Substitutions in an antibody Fv against an HPr family phosphocarrier protein

Target, an HPr family phosphocarrier protein from Eubacteriales (possibly one domain of it): MTTYEIHLDTVQNFSDYIYMLEHFSFRGMIRAGKCYMEPGDLISLFECALGDTFLLQINCGDRDELDALEEYLRQTGLLLEYRCIA

Starting antibody Fv: VH: QVQLVQSGAEVKKPGASVKVSCRASGYSLSNSNISWVRQAPGQGLEWMGWIFGGSDFNDYSQKLQGRVTMTTDTSTNTVYMELRTLQSDDTAVYYCARPDPDDDDDDDSDTMFVWGQGTTVTVSS VL: DVVMTQSPLSLPVTLGQPASISCRSSQSLEELLYLTDLNWFQQGPGQSPRRLIYKISNRDSGVPDRFSGSGSGTDFTLKISRVEAEDVGVYYCMQERLGVWTFGGGTKVEIK

Predicted starting complex, target first:
Amino acid sequence: MTTYEIHLDTVQNFSDYIYMLEHFSFRGMIRAGKCYMEPGDLISLFECALGDTFLLQINCGDRDELDALEEYLRQTGLLLEYRCIA
Amino acid sequence: QVQLVQSGAEVKKPGASVKVSCRASGYSLSNSNISWVRQAPGQGLEWMGWIFGGSDFNDYSQKLQGRVTMTTDTSTNTVYMELRTLQSDDTAVYYCARPDPDDDDDDDSDTMFVWGQGTTVTVSS
Amino acid sequence: DVVMTQSPLSLPVTLGQPASISCRSSQSLEELLYLTDLNWFQQGPGQSPRRLIYKISNRDSGVPDRFSGSGSGTDFTLKISRVEAEDVGVYYCMQERLGVWTFGGGTKVEIK
């Protein structure tokens, strides 16, 4: 289980997030305050992620794909903080 | 009215499996987590894991990893917890619970924690 | 990995007297920031647990104001200002972090 703190504040951030959903394969869940949702539920995400951050929890079976996703999140500035949950 | 209603008591032999259901009513599981907690006779509460009701995304306690499987059935608004390779120390009351589901009450930290009624599982030879 | 330690394990009290239950975490909750919540639960005999306190000091809906929570860092306390007969049961602290729940060992409150 891997948890990312995601910054989603600008139009560029949303564009980069949508690109992530289209180009990476993962199973996940979003925690935005008290809200739980699918990573692709953009309407709920927009409504519940008031302020500029939320938590994305991922279970990705392919280590190389997880590493690529982390690098993408870092390069785009979507990633604020990474947490490894045991 | 939000409720979690669990399946009935079960008696099992060592080595068997048990599957406990938890049906939610009064709301949809699609945007909710369900956690499972068990309590052996005379013992404290032990967290088993959680499942996201929208997609079977889950996390299990390290102690139970490999023996437990949680699933959701959105058509019946129900989650399931299956525990395999039962032993006598798995004798417990098993609870499902929903943490705070209230998306509307952002100004007030008033949250409604809901517990199922519990399911007694007895493992004996 | 956080460990929650409660004391005392058993707390016999006289009706109308105060009671105090301690919960200590192995790591400071302030260092875990906004990702961590400290809760208190009550479980009456033969009943499901019921949340009393969330976020250290907030009473849940319908919880009498004789219950109060306090604490910071590693040390947390649940107080009952005047114990009533209905307060008999086992009390648990619980840390929640990113969906992972860690319970204390419990404190049994009983009338002596």

The site lay mostly on the target's strands, around Met1, Arg27 to Arg31, Tyr36 and Leu55 to Asn59, plus the loop residues Lys34 and Glu38. Binder residues carry H: or L: for the heavy or light chain, numbered sequentially along each, and unprefixed residues are the target's. All structures and binding changes here were computed, and none was measured.

The first candidate was H:D108G + L:E96L. H:Asp108 in CDR-H3 had no steady target contact, while L:Glu96 in CDR-L3 formed a salt bridge with Arg31. The binder ended up with worse predicted binding. Neither new residue held a contact. Leucine cannot pair with arginine, so the lost bridge was the likelier cause, and the starting Fv stayed the working design.

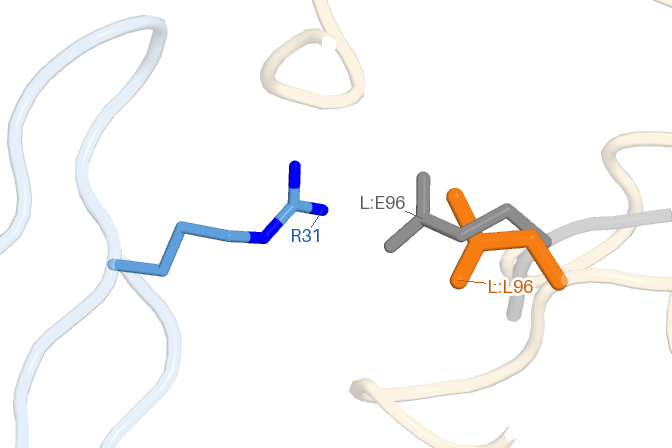
L:E96L beside Arg31, with the old side chain gray, the new one orange and target residues blue. Here and below, any dashes link polar atoms that lie close in one sampled model; the text follows the consensus of the predictions, so the two can differ.

Next came H:N31V + H:F52N. H:Asn31 in CDR-H1 hydrogen-bonded to the Tyr36 backbone, and H:Phe52 in CDR-H2 lay against Met29, Tyr36, Met37 and Glu38. The pair appeared to compromise predicted binding severely. No reliable pose emerged. Valine has no side-chain hydrogen-bonding group and asparagine is a poor stand-in for a phenyl ring, so either could have been responsible.

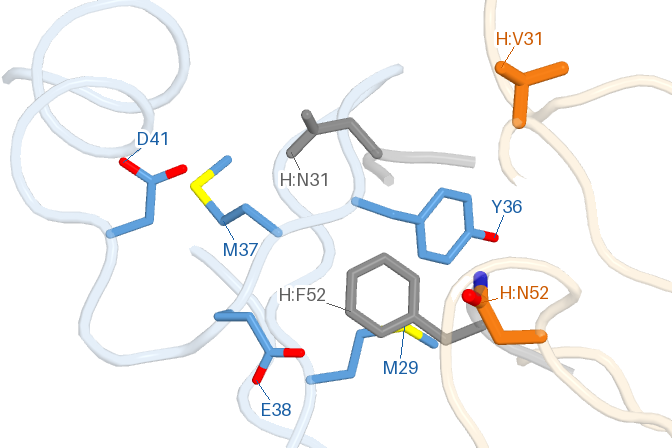
H:F52N and H:N31V with Met29, Tyr36, Met37, Glu38 and Asp41.

H:D100I + H:D106L replaced two CDR-H3 aspartates. H:Asp100 rested against Lys34 in a salt bridge, and H:Asp106 had no lasting contact. Placed in the working design, they left modelled binding about where it was and were not kept. Neither new side chain engaged the target, which suggested that this particular bridge was dispensable.

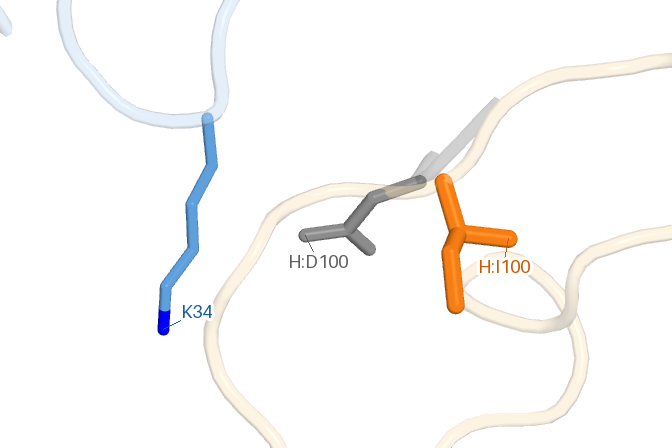
H:D100I beside Lys34.

In H:W50Y + L:L98G, the outgoing CDR-H2 tryptophan covered Met1 and Met29, and the CDR-L3 leucine touched Thr3 and Ile85. Following the change, the complex showed greatly impaired predicted binding. It could not be modelled with confidence. Both substitutions removed nonpolar bulk, which plausibly mattered, but their shares could not be separated.

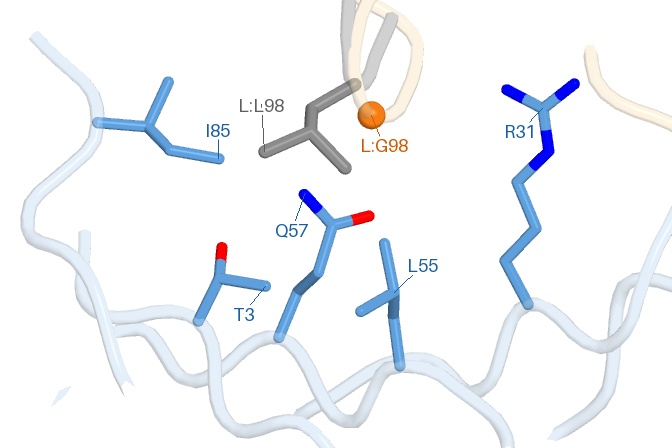
L:L98G with Thr3, Arg31, Leu55, Gln57 and Ile85.

H:F52L + L:Y34R changed the ring on the Met29 and Tyr36 patch, along with a CDR-L1 tyrosine that leaned on Glu5 and hydrogen-bonded to it. This variant underperformed the working design in predicted binding. H:Leu52 reached the same residues as the phenylalanine, and L:Arg34 made a salt bridge with Glu5. Elsewhere, H:Asn31 gained a hydrogen bond to Ser44, H:Ser55 met Glu38, and H:Asp56 traded its backbone bond to Arg27 for a salt bridge. However, H:Trp50 lost Met1 and H:Phe57 lost Gln57, so the new polar contacts apparently did not make up for looser packing.

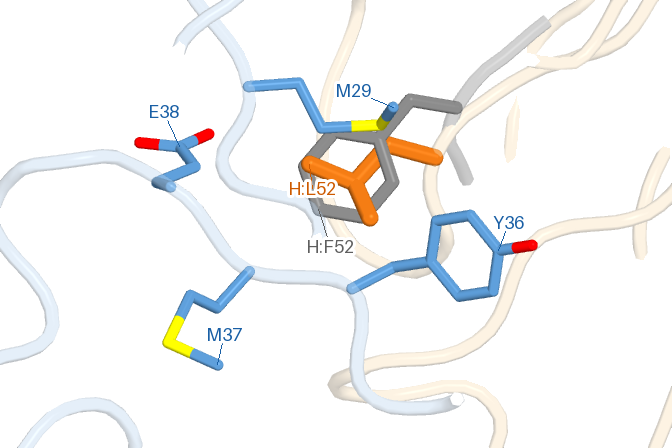
H:F52L with Met29, Tyr36, Met37 and Glu38.

H:D103M + L:L35F involved a CDR-H3 aspartate that grazed Lys34 and a CDR-L1 leucine lying against Leu55 and Arg83. The binder was predicted to bind about as well as before. Neither replacement held a contact, and L:Lys55 came near the like-charged Lys34. The leucine's packing seemed to count for little, and the working design stood.

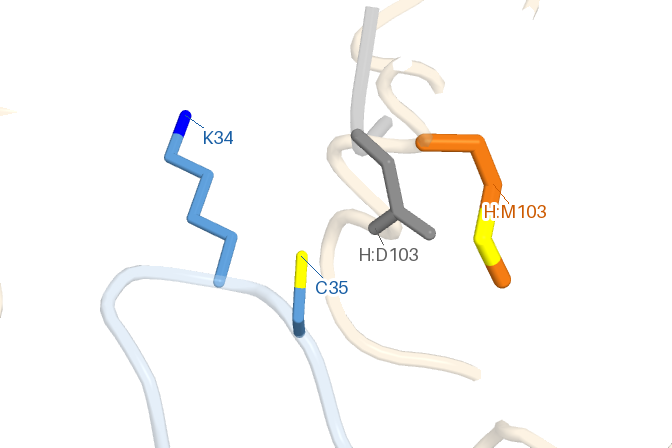
H:D103M near Lys34 and Cys35.

H:D106L + H:S109P altered two CDR-H3 residues with no steady hold on the target. The pair appeared neutral for computed binding and was set aside. The new residues also stayed clear, so this stretch probably contributed little directly.

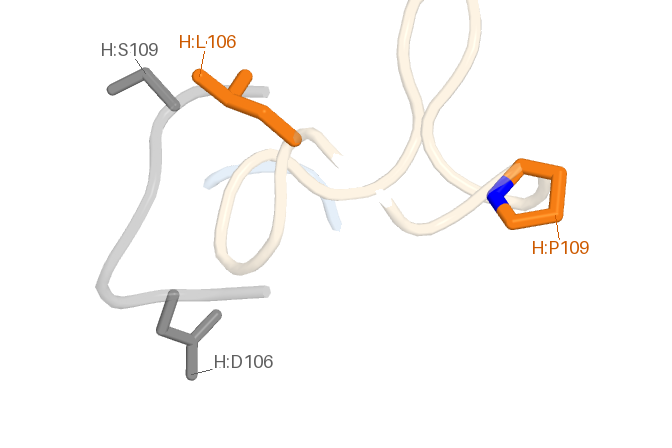
H:D106L and H:S109P, with the old binder laid onto the new pose and no target residue near enough to draw.

H:F52L + H:G54S took the ring off the Met29 and Tyr36 patch and replaced a nearby glycine that brushed Glu38. Together they shifted predicted binding very unfavorably. No dependable pose was found. Serine may have crowded the loop or disfavored a backbone shape open to glycine, compounding any cost of the leucine.

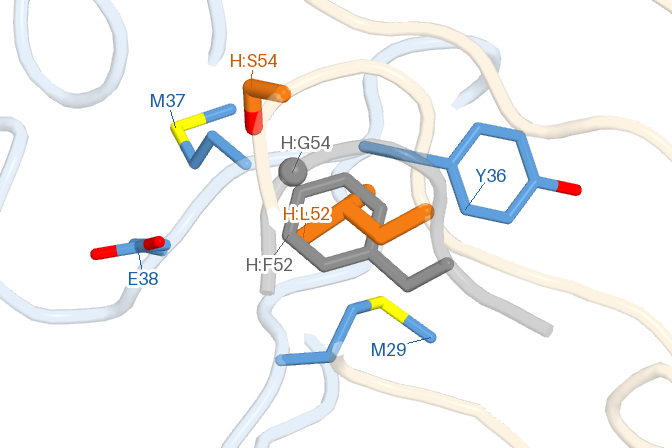
H:F52L and H:G54S with Met29, Tyr36, Met37 and Glu38.

H:F52I + H:D100S replaced the same phenylalanine and the aspartate paired with Lys34. The modelled complex showed strongly impaired binding. H:Ile52 kept Met29 and Tyr36 but lost Met37 and Glu38, H:Ser100 made no steady contact, and H:Phe57 slipped off Ile58. Since losing H:Asp100 had been tolerated earlier, the shorter, branched side chain at H:52 was the likelier culprit.

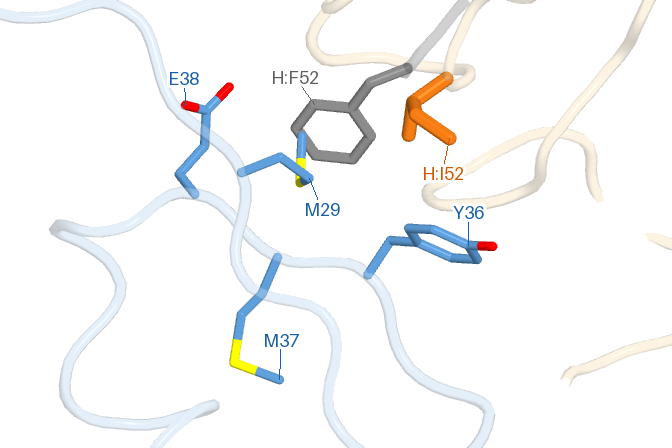
H:F52I with Met29, Tyr36, Met37 and Glu38.

L:E30D + L:L32D changed two CDR-L1 residues, neither in steady contact with the target. This variant outperformed the working design in predicted binding and replaced it. The aspartates made no steady contacts either, so contacts did not explain the gain. Extra negative charge facing a site rich in basic residues, or a change in loop shape, might have helped.

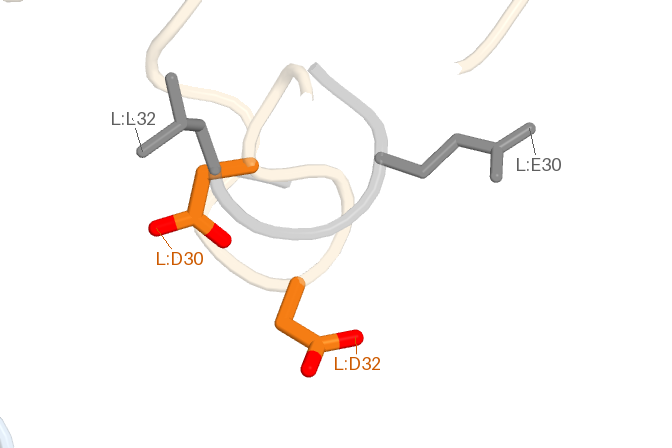
L:L32D and L:E30D, with the old binder laid onto the new pose and no target residue near enough to draw.

H:F52N + H:F57Y changed both CDR-H2 phenylalanines. H:Phe52 covered its usual patch, and H:Phe57 nestled among Met1, Arg27, Gly28, Met29, Gln57, Ile58 and Asn59. The binder ended up with far worse predicted binding. There was no trustworthy pose. A hydroxyl might fit poorly at the enclosed H:57, but H:Asn52 had already accompanied a similar collapse, so the tyrosine's effect remained unknown.

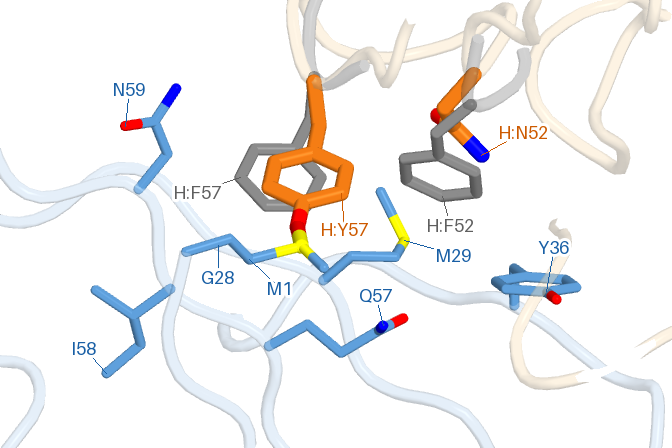
H:F57Y and H:F52N with Met1, Gly28, Met29, Tyr36, Gln57, Ile58 and Asn59.

H:P101G + L:L35V replaced a CDR-H3 proline that skimmed Lys34 and the leucine that now rested on Ile85. The pair appeared neutral in the predictions and was not carried forward. H:Gly101 still only skimmed Lys34, and L:Val35 held no contact, again suggesting that L:35 was peripheral.

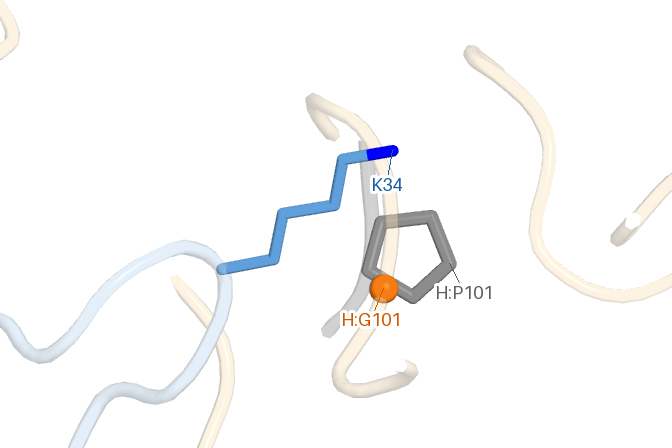
H:P101G beside Lys34.

H:P99D + H:P101G removed two CDR-H3 prolines, which lightly touched Tyr36 and Lys34 respectively. They shifted predicted binding favorably, and this became the working design. H:Asp99 lay against Lys34, formed a salt bridge with it and made a backbone hydrogen bond to Tyr36. H:Gly101 bonded to Lys34 backbone to backbone. H:Asp100 settled on Tyr36, H:Thr111 met Lys34, and L:Glu96 bridged to that lysine too. Proline lacks a backbone NH and restricts the chain, so removing both probably let the loop close around Lys34. The glycine had brought no gain alongside L:L35V, which pointed to the aspartate or the combination.

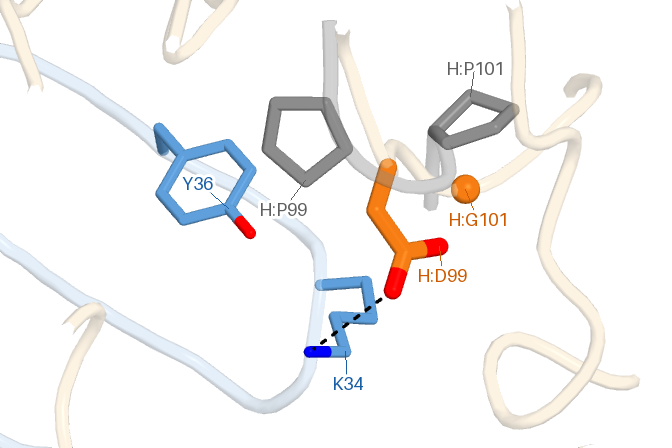
H:P99D and H:P101G with Lys34 and Tyr36.

H:D99W + L:Y34K replaced that aspartate, bonded to Lys34 and Tyr36, and the tyrosine that by now only brushed Glu5 and Arg83. The complex showed sharply impaired predicted binding. H:Trp99 lay on Tyr36 but no longer held Lys34, and L:Lys34 merely grazed Leu55. H:Thr111 lost the target lysine, and the hydrogen bonds from H:Asn31 to Tyr36 and H:Asp56 to Arg27 disappeared. A bulky neutral ring probably disrupted the arrangement around Lys34, though the added positive charge may also have hurt.

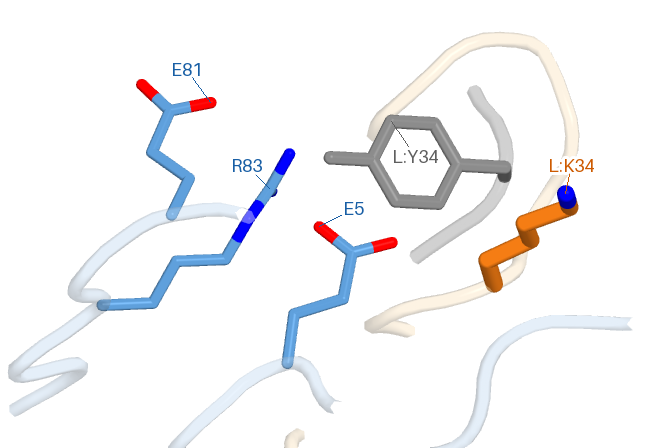
L:Y34K with Glu5, Glu81 and Arg83.

L:D32Q + L:L98S changed an aspartate with no steady contact and a leucine in light touch with Thr3, Arg31, Leu55, Gln57 and Ile85. The variant underperformed the working design in predicted binding. L:Gln32 stayed clear, L:Ser98 made a backbone hydrogen bond to Gln57, and L:Leu33 met Arg83, while H:Asp56 lost its bond to Arg27. Less nonpolar bulk at L:98, less negative charge at L:32, or both could have accounted for it.

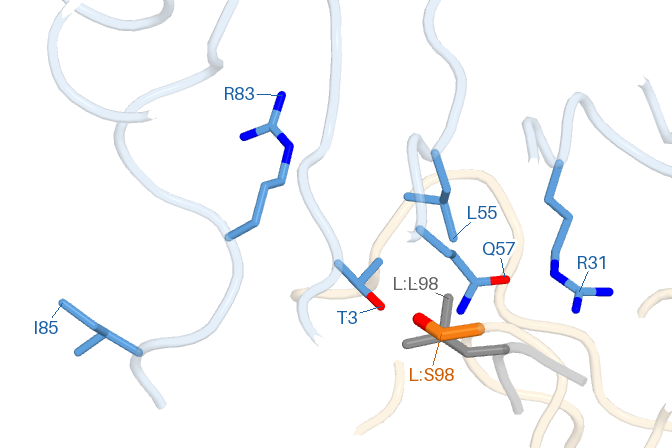
L:L98S with Thr3, Arg31, Leu55, Gln57, Arg83 and Ile85.

The best design overall carried L:E30D + L:L32D + H:P99D + H:P101G. It was predicted to bind far better than the start, with a confidently modelled interface.

Final sequence: VH: QVQLVQSGAEVKKPGASVKVSCRASGYSLSNSNISWVRQAPGQGLEWMGWIFGGSDFNDYSQKLQGRVTMTTDTSTNTVYMELRTLQSDDTAVYYCARDDGDDDDDDDSDTMFVWGQGTTVTVSS VL: DVVMTQSPLSLPVTLGQPASISCRSSQSLDEDLYLTDLNWFQQGPGQSPRRLIYKISNRDSGVPDRFSGSGSGTDFTLKISRVEAEDVGVYYCMQERLGVWTFGGGTKVEIK

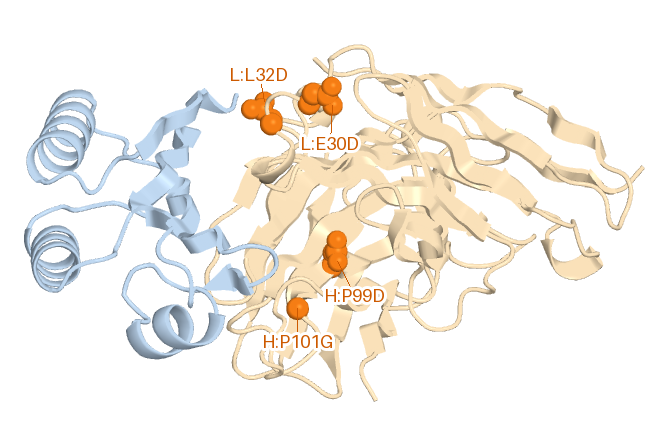
The final complex, target pale blue and binder pale orange, with side chains that differ from the start as orange spheres.

For this target, the predictions favored an aromatic core of H:Trp50, H:Phe52 and H:Phe57 over Met1, Met29 and Tyr36, flanked by hydrogen bonds from H:Asn31 and H:Asp56. Around Lys34 they favored acidic partners at H:99 and L:96, with glycine at H:101. They also favored the aspartate pair at L:30 and L:32 and keeping leucine at L:98, whereas L:35, H:103, H:106 and H:109 looked tolerant. The changes to avoid were smaller side chains at H:52 or L:98, a bulky neutral residue at H:99, and possibly positive charge at L:34. Since every candidate paired two substitutions, these single-position preferences remained inferences.